User: The target is a type II toxin-antitoxin system death-on-curing family toxin from Gemmata sp. JC673.

Target sequence: MTFLTVEQILEIHTEVIRLHGGDPAVHDHGLIESAAYQPQATFDGRYLNPTLPDMASALGFSLTSNHGFKDGNKRIGFTAMDVFLRLNGYKVEADVDDAERVALAVAAHQMNRNDFTEWVRAHIVPLTTE

Starting antibody Fv, numbered sequentially along each chain (H: heavy, L: light; target residues are unprefixed): VH: EVQLVESGGGLVQPGGSLRLSCAASGFKYSKYIMHWVRQAPGKGLEWVAYILTSTSGTSYADSVKGRFTISADTSKNTAYLQMNSLRAEDTAVYYCARFEVSFIVPYEKMYWGQGTLVTVSS VL: DIQMTQSPSSLSASVGDRVTITCRASQSFLGFLAWYQQKPGKAPKLLIYSFDILESGVPSRFSGSRSGTDFTLTISSLQPEDFATYYCQQSDSSYLTFGQGTKVEIK

Predicted complex (target, then binder):
Amino acid sequence: MTFLTVEQILEIHTEVIRLHGGDPAVHDHGLIESAAYQPQATFDGRYLNPTLPDMASALGFSLTSNHGFKDGNKRIGFTAMDVFLRLNGYKVEADVDDAERVALAVAAHQMNRNDFTEWVRAHIVPLTTE
Amino acid sequence: EVQLVESGGGLVQPGGSLRLSCAASGFKYSKYIMHWVRQAPGKGLEWVAYILTSTSGTSYADSVKGRFTISADTSKNTAYLQMNSLRAEDTAVYYCARFEVSFIVPYEKMYWGQGTLVTVSS
Amino acid sequence: DIQMTQSPSSLSASVGDRVTITCRASQSFLGFLAWYQQKPGKAPKLLIYSFDILESGVPSRFSGSRSGTDFTLTISSLQPEDFATYYCQQSDSSYLTFGQGTKVEIK
Repeated sequence: MTFLTVEQILEIHTEVIRLHGGDPAVHDHGLIESAAYQPQATFDGRYLNPTLPDMASALGFSLTSNHGFKDGNKRIGFTAMDVFLRLNGYKVEADVDDAERVALAVAAHQMNRNDFTEWVRAHIVPLTTE
Repeated sequence: EVQLVESGGGLVQPGGSLRLSCAASGFKYSKYIMHWVRQAPGKGLEWVAYILTSTSGTSYADSVKGRFTISADTSKNTAYLQMNSLRAEDTAVYYCARFEVSFIVPYEKMYWGQGTLVTVSS
Repeated sequence: DIQMTQSPSSLSASVGDRVTITCRASQSFLGFLAWYQQKPGKAPKLLIYSFDILESGVPSRFSGSRSGTDFTLTISSLQPEDFATYYCQQSDSSYLTFGQGTKVEIK
């Protein structure tokens, strides 16, 4: 299992801001660190998020809702989640408008963590299809 | 369906000017990166310039800086390459290529036009 | 800036051969790499994007893979229509970077 580092998340955010515009500033570095840790969090030697969809959802939800960046929190949540999945042999496959709708719902507290996880599980596919 | 169509190529003398156009249709997003890429006869692909419509940012290859200007008119879904002070080594097929700046994954897929020929010859 | 070193520059192969073309990035990156096929007098044709995603309509004998900073295009069983020049292209920086090209010729 390959996890994103805080440095990698910051690199992805820089690219998100370059492409979409906005202020690249970090609002609260601790919130970014907390989100980056969520996928690999353990209790009693076991992952708190035991499956790849659980880990991906934890990362995407936390980055979107924690508001660690001044701008681009919704986009960094989905982009970092997709990069994490790709590093682990999967990707998000979803209609772009549906993904944006879901990101907005998470940011507005209209979709909880469990519902977001179910959406993620339904839209993960393997990178390699022959 | 998405389509990019280049136009404005032709024969021009050294020192002359041409303006290339790249008309886009069928694309969903208003934010995009438009590239110009050229290929001289018998040579590989060479990146020329880009424009990032979200910030109006531009960048140019060293071989064309000061002579070429990229621009976009988003109301017409068209990008342009103004080529001034043309030289024989600018002879190439010029392609426009576009990344949509989407919510999920930027740079996932690039769409290409079919190219327009620019010949710079006496 | 990321530099792409494509190898080999040319190769000769027979119909039915397994062909492998490699692009090496000068540094690690989190972005995406594409592979293109080009025949004389034609525009480049997208084969693979995002390292290993096959473009619609491209035969399944084409595949892409990544190991660290090494990206590989594989043709599992070369067909007569596959004799062409192949380019890799990275797209996760400020501008496009193309490999130098690999000409695949009939033996």

Reply: Every structure and change in binding described here is predicted, not measured.

User: In the first trial, would H:F103→V with L:L30→F disrupt binding?

Reply: Yes, predicted binding suffers. H:F103 in CDR-H3 lies against target helix residues including K74, R75, F78 and E100, while L:L30 in CDR-L1 meets Q8 and I12. The variant cannot be placed reliably, so the effects of shrinking one side chain and enlarging the other stay unclear.

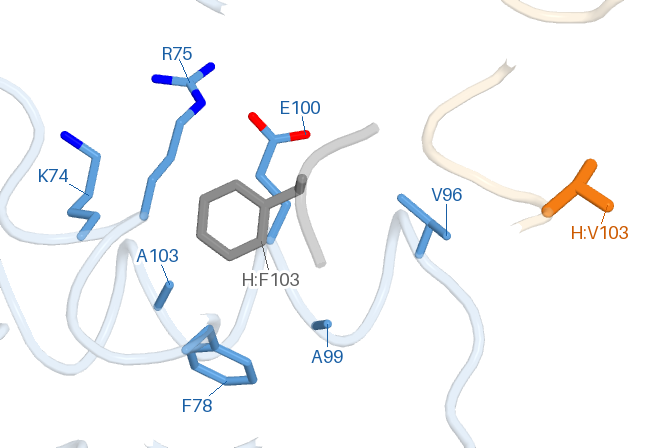
H:F103→V overlaid on the earlier pose near R75, F78 and E100, with the old side chain gray, the new orange and target residues blue. Throughout, dashed lines are the polar contacts of just the one model drawn; some don't hold up in repeat predictions, and the text doesn't count them.

User: Is the variant with H:I104→V and H:Y107→H a stronger binder?

Reply: No, it is predicted to be weaker. In CDR-H3, H:I104 rests on V96 and A99, and H:Y107 hydrogen-bonds to E15. The smaller replacements may fall short of those partners, but no dependable pose confirms this.

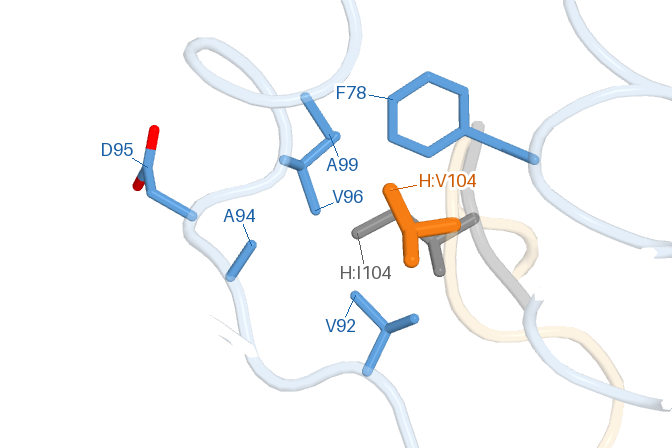
H:I104→V near F78, V96 and A99.

User: What consequence do H:I104→L and L:G31→V have?

Reply: Modelled binding strengthens, and both are kept. H:L104 retains the contacts with V96 and A99. In CDR-L1, L:V31 reaches R86 and L87, where glycine had no lasting contact, though L:L30 loses Q8. The added nonpolar packing is a plausible cause, but neither substitution is tested alone.

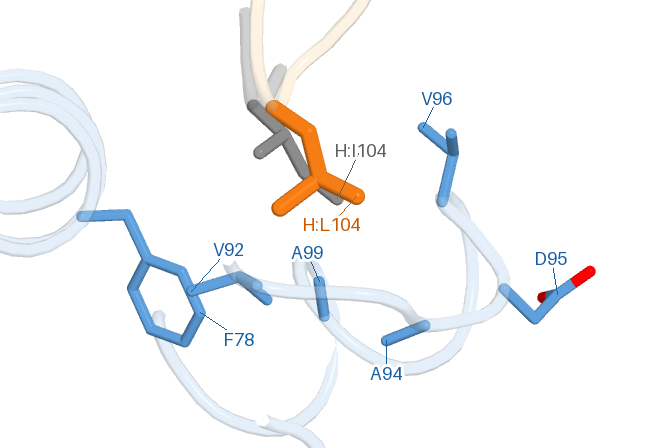
H:I104→L near F78, V96 and A99.

User: True or false: relative to the best design so far, H:L52→Q, H:S54→G and H:T55→Y would favor binding.

Reply: False; they are predicted to disfavor it. In CDR-H2, H:L52 leans on R18, H:S54 hydrogen-bonds to the L19 backbone, and H:T55 grazes R18 and G21. Glycine removes a hydroxyl and loosens the loop, but the variant's placement is too uncertain to identify a cause.

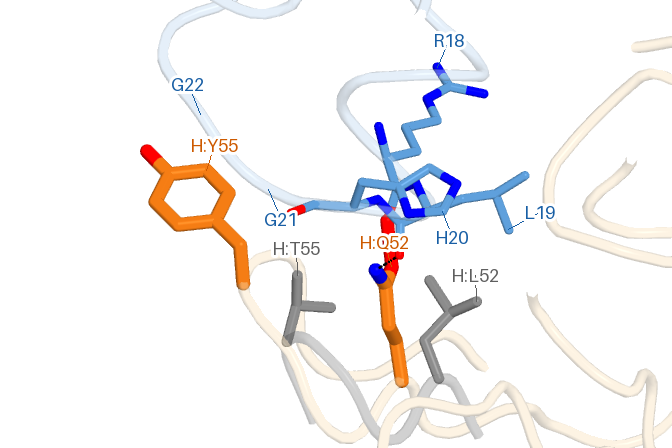
H:L52→Q and H:T55→Y near R18, L19 and G21.

User: Do H:S54→R, L:I53→D and L:D92→Y represent an improvement?

Reply: Yes, a large predicted improvement, and all are carried forward. H:R54 hydrogen-bonds to the backbone of R18 as well as L19, and lies against L19 and H20. In CDR-L2, L:I53 touched K91 and L127, whereas L:D53 forms salt bridges with R86 and K91. In CDR-L3, the previously unengaged L:D92 gives way to a tyrosine that hydrogen-bonds to E11. Better charge matching probably helps, though the pose also shifts.

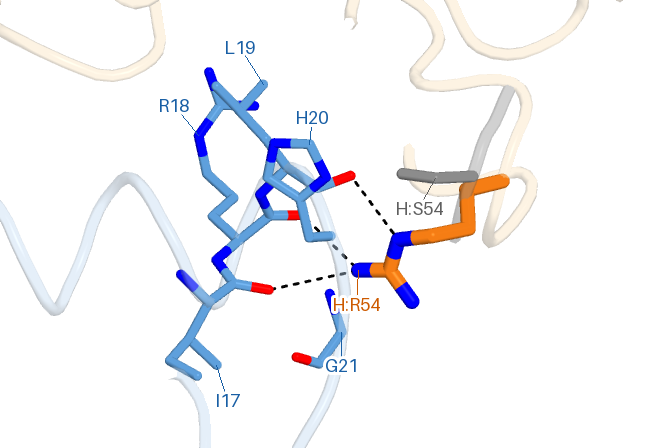
H:S54→R near R18, L19 and H20.

User: Imagine the best design so far with H:Y107→N, L:V31→A and L:S94→L. How would its affinity compare?

Reply: Its expected affinity is much lower. H:Y107 now sits against D82 and R86, L:V31 against V83, R86 and L87, and L:S94 in CDR-L3 against R18. Shrinking the first two may remove support along one helix, although the variant has no trustworthy pose.

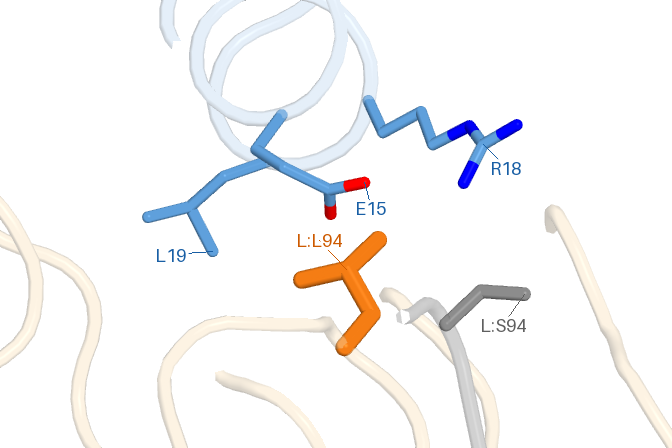
L:S94→L near E15, R18 and L19.

User: Would H:I33→V with L:F32→P disrupt binding?

Reply: Yes, severely in the prediction. In CDR-H1, H:V33 only brushes L19, where isoleucine packed. L:P32 loses the phenylalanine's contact with V83, its neighbors L:L30 and L:V31 lose I12 and V83, and H:R54 loses its bond to L19. Proline, which restricts backbone shape, may distort CDR-L1.

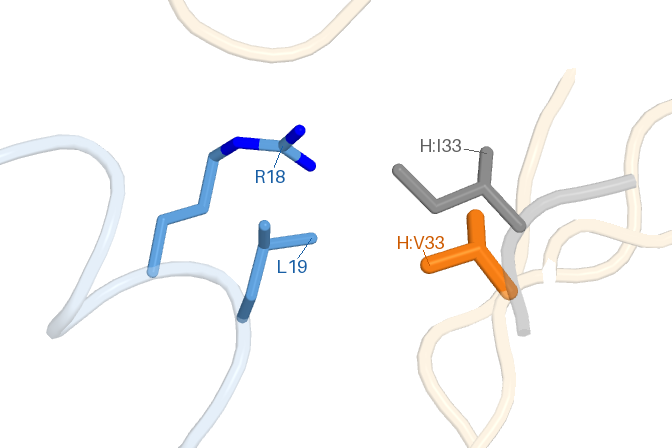
H:I33→V near R18 and L19.

User: Is the variant with H:R54→Y and L:S94→D a stronger binder?

Reply: No, it is modelled as weaker. H:Y54 keeps the arginine's contacts with L19 and H20 but lacks its hydrogen bond to the R18 backbone. L:D94 touches R18 as serine did, without forming a salt bridge. H:V101 also loses L19, so a looser hold on this helix end may be responsible.

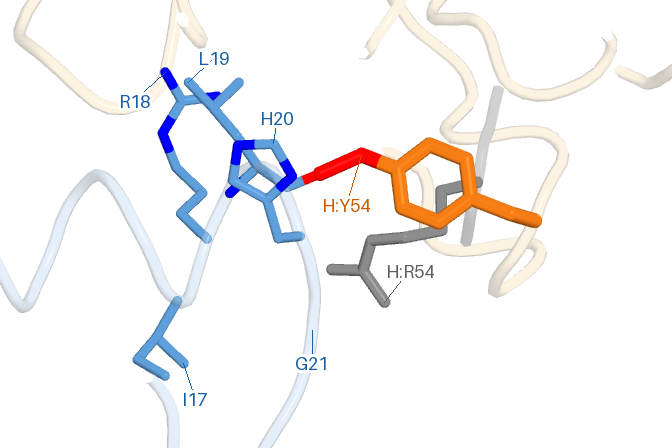
H:R54→Y near R18, L19 and H20.

User: What consequence do H:V101→Y and L:F29→I have?

Reply: Predicted binding becomes stronger, and both stay. In CDR-H3, H:Y101 preserves the valine's packing on L19 and H20 and adds a hydrogen bond to the L19 backbone, while H:R54 gives up its own. Position L:29 in CDR-L1 is unengaged either way, making the tyrosine the likelier contributor.

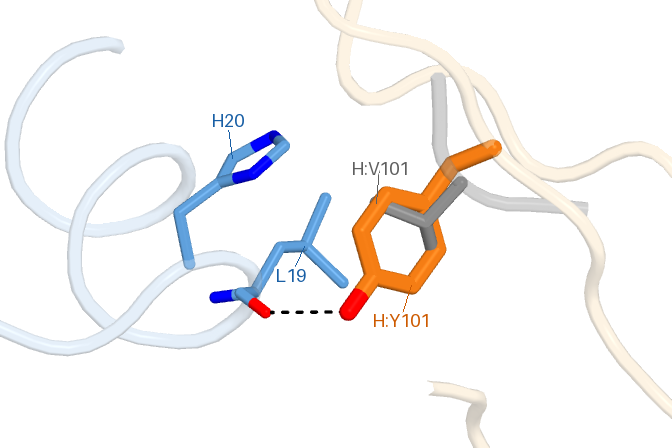
H:V101→Y near L19 and H20.

User: True or false: H:T58→I with L:L96→Y would favor binding.

Reply: False; predicted binding is about the same, and neither is adopted. Position H:58 in CDR-H2 makes no lasting contact before or after. In CDR-L3, L:Y96 just reaches E15 where leucine engaged nothing, apparently too lightly to matter.

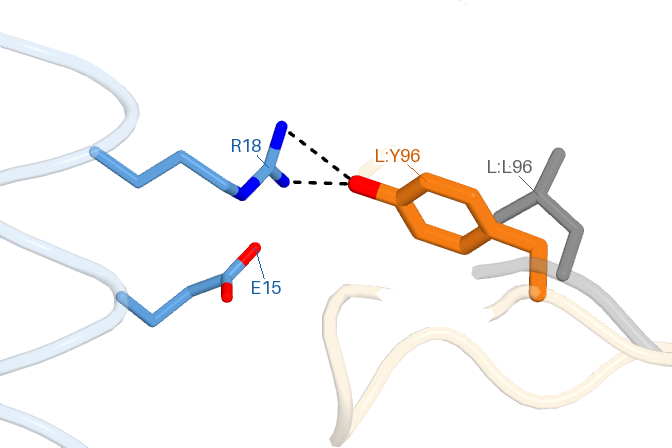
L:L96→Y near E15 and R18.

User: Do H:K31→S and L:S93→R represent an improvement?

Reply: No, a predicted regression. Position H:31 in CDR-H1 is unengaged with either residue. In CDR-L3, L:R93 forms a salt bridge with E11 where serine had no partner, but H:Y107 loses a hydrogen bond to D82. An exposed salt bridge competes with water and may not repay that loss.

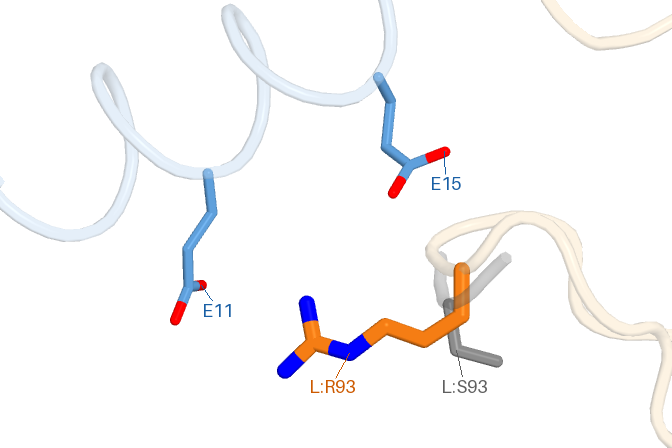
L:S93→R near E11 and E15.

User: Imagine the best design so far with H:Y107→N and L:S94→V. How would its affinity compare?

Reply: Its computed affinity is lower. H:Y107 bonds to D82 and rests on V83, while asparagine holds neither. L:V94 meets R18 more fully than serine does. Every variant replacing H:Y107 has fared worse, suggesting that its reach matters, though other substitutions always accompany the change.

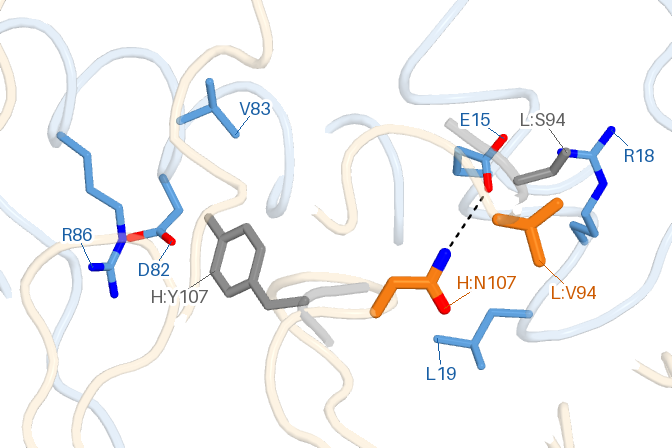
H:Y107→N and L:S94→V near R18, D82 and V83.

User: Would H:L104→Y with L:S94→W disrupt binding?

Reply: Yes, predicted binding drops sharply. H:Y104 keeps the leucine's F78 and A99 contacts, adds V92 and V96, and bonds to the A94 backbone. L:W94 bonds to E15 and covers R18 and L19, where serine only grazed R18. However, H:Y107 loses its D82 bond and L:L30 loses target L4. The bulky rings may push established contacts apart.

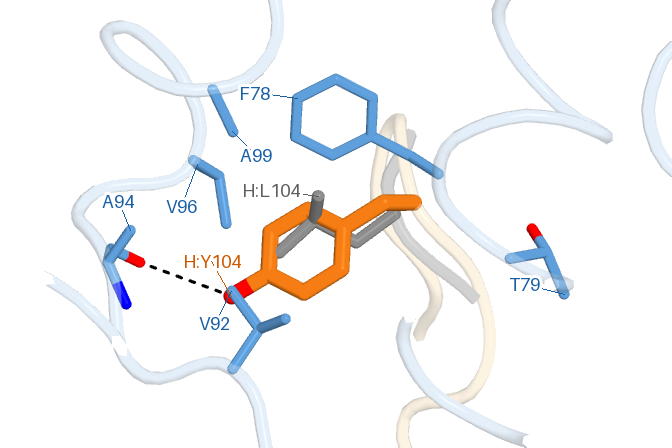
H:L104→Y near F78, A94 and A99.

User: Is the variant with H:S102→T, L:L30→I and L:D52→L a stronger binder?

Reply: No, it is expected to be weaker. H:T102 in CDR-H3 settles on V96, which serine only skimmed. L:I30 keeps Q8, I12 and L87 but loses L4 and V83, perhaps because it branches closer to the backbone. In CDR-L2, L:L52 still touches L127 but forfeits the aspartate's salt bridge with R86. Gains elsewhere, including an H:Y50 bond to R18, apparently do not compensate.

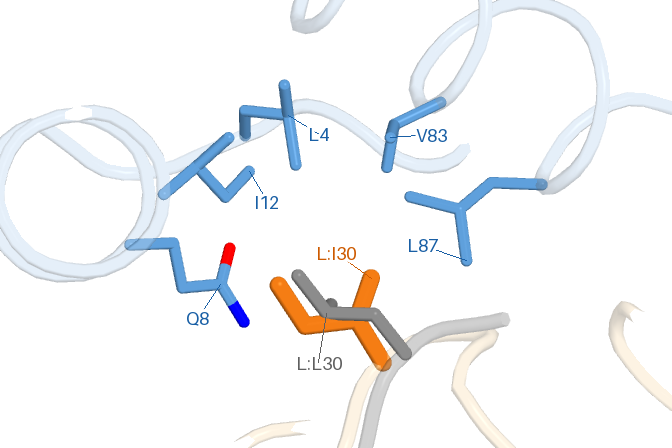
L:L30→I near L4, I12 and V83.

User: What consequence do H:I33→D, H:F103→S and L:L96→Y have?

Reply: Binding is predicted to strengthen, and all are kept. H:S103 trades the phenylalanine's broad packing for hydrogen bonds to E100 and, through its backbone, R75; a small polar residue may suit these charged neighbors. H:D33 has only a faint contact with L19, but H:L52 now packs there. L:Y96, which brought no evident gain beside H:T58→I, here bonds to R18, as does H:Y50. The credit cannot be divided among the substitutions.

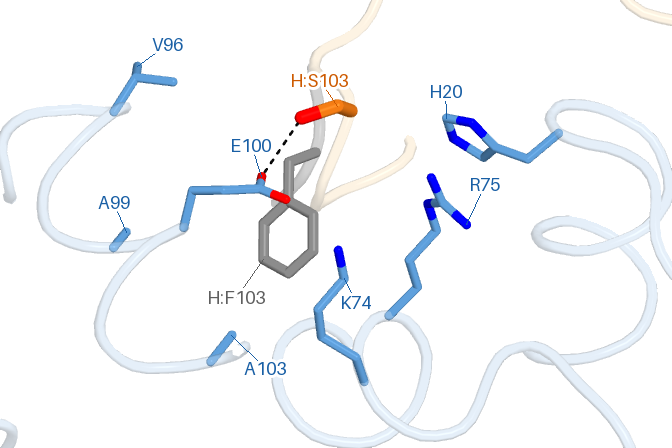
H:F103→S near R75, E100 and A103.

User: Which design is best overall, and what does this target want from a binder?

Reply: That last variant is best, with far stronger predicted binding than the start and a confidently modelled interface.

Its sequence: VH: EVQLVESGGGLVQPGGSLRLSCAASGFKYSKYDMHWVRQAPGKGLEWVAYILTRTSGTSYADSVKGRFTISADTSKNTAYLQMNSLRAEDTAVYYCARFEYSSLVPYEKMYWGQGTLVTVSS VL: DIQMTQSPSSLSASVGDRVTITCRASQSILVFLAWYQQKPGKAPKLLIYSFDDLESGVPSRFSGSRSGTDFTLTISSLQPEDFATYYCQQSYSSYYTFGQGTKVEIK

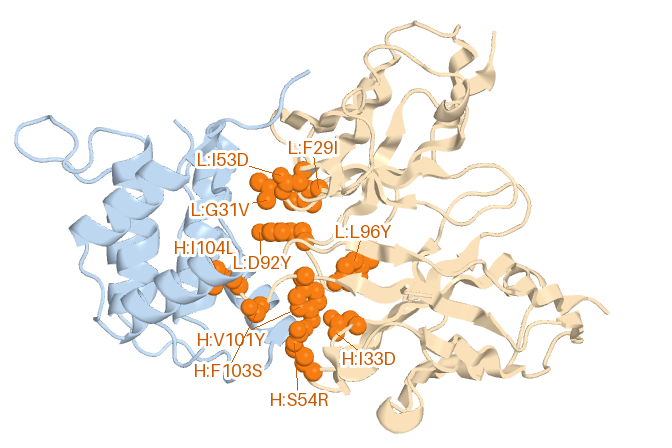
The final complex, target pale blue and binder pale orange, with substituted side chains as orange spheres.

The predictions favor nonpolar packing at the center: L:L30, L:V31 and L:F32 over I12, V83 and L87, and leucine at H:104 against F78 and A99. They favor tyrosines that can both pack and hydrogen-bond, with H:Y107 at D82, H:Y101 at the L19 backbone and L:Y92 at E11, while H:Y50 and L:Y96 bond to R18. Aspartates at L:52 and L:53 suit the basic patch of R86 and K91, and serine at H:103 suits R75 and E100.

They disfavor variants that shorten H:Y107, put proline at L:32, replace L:L30, remove the charge at L:52, or add large rings at H:104 and L:94 together. Because substitutions come in groups, these preferences are inferences, but new contacts repeatedly fail to help when established ones are lost.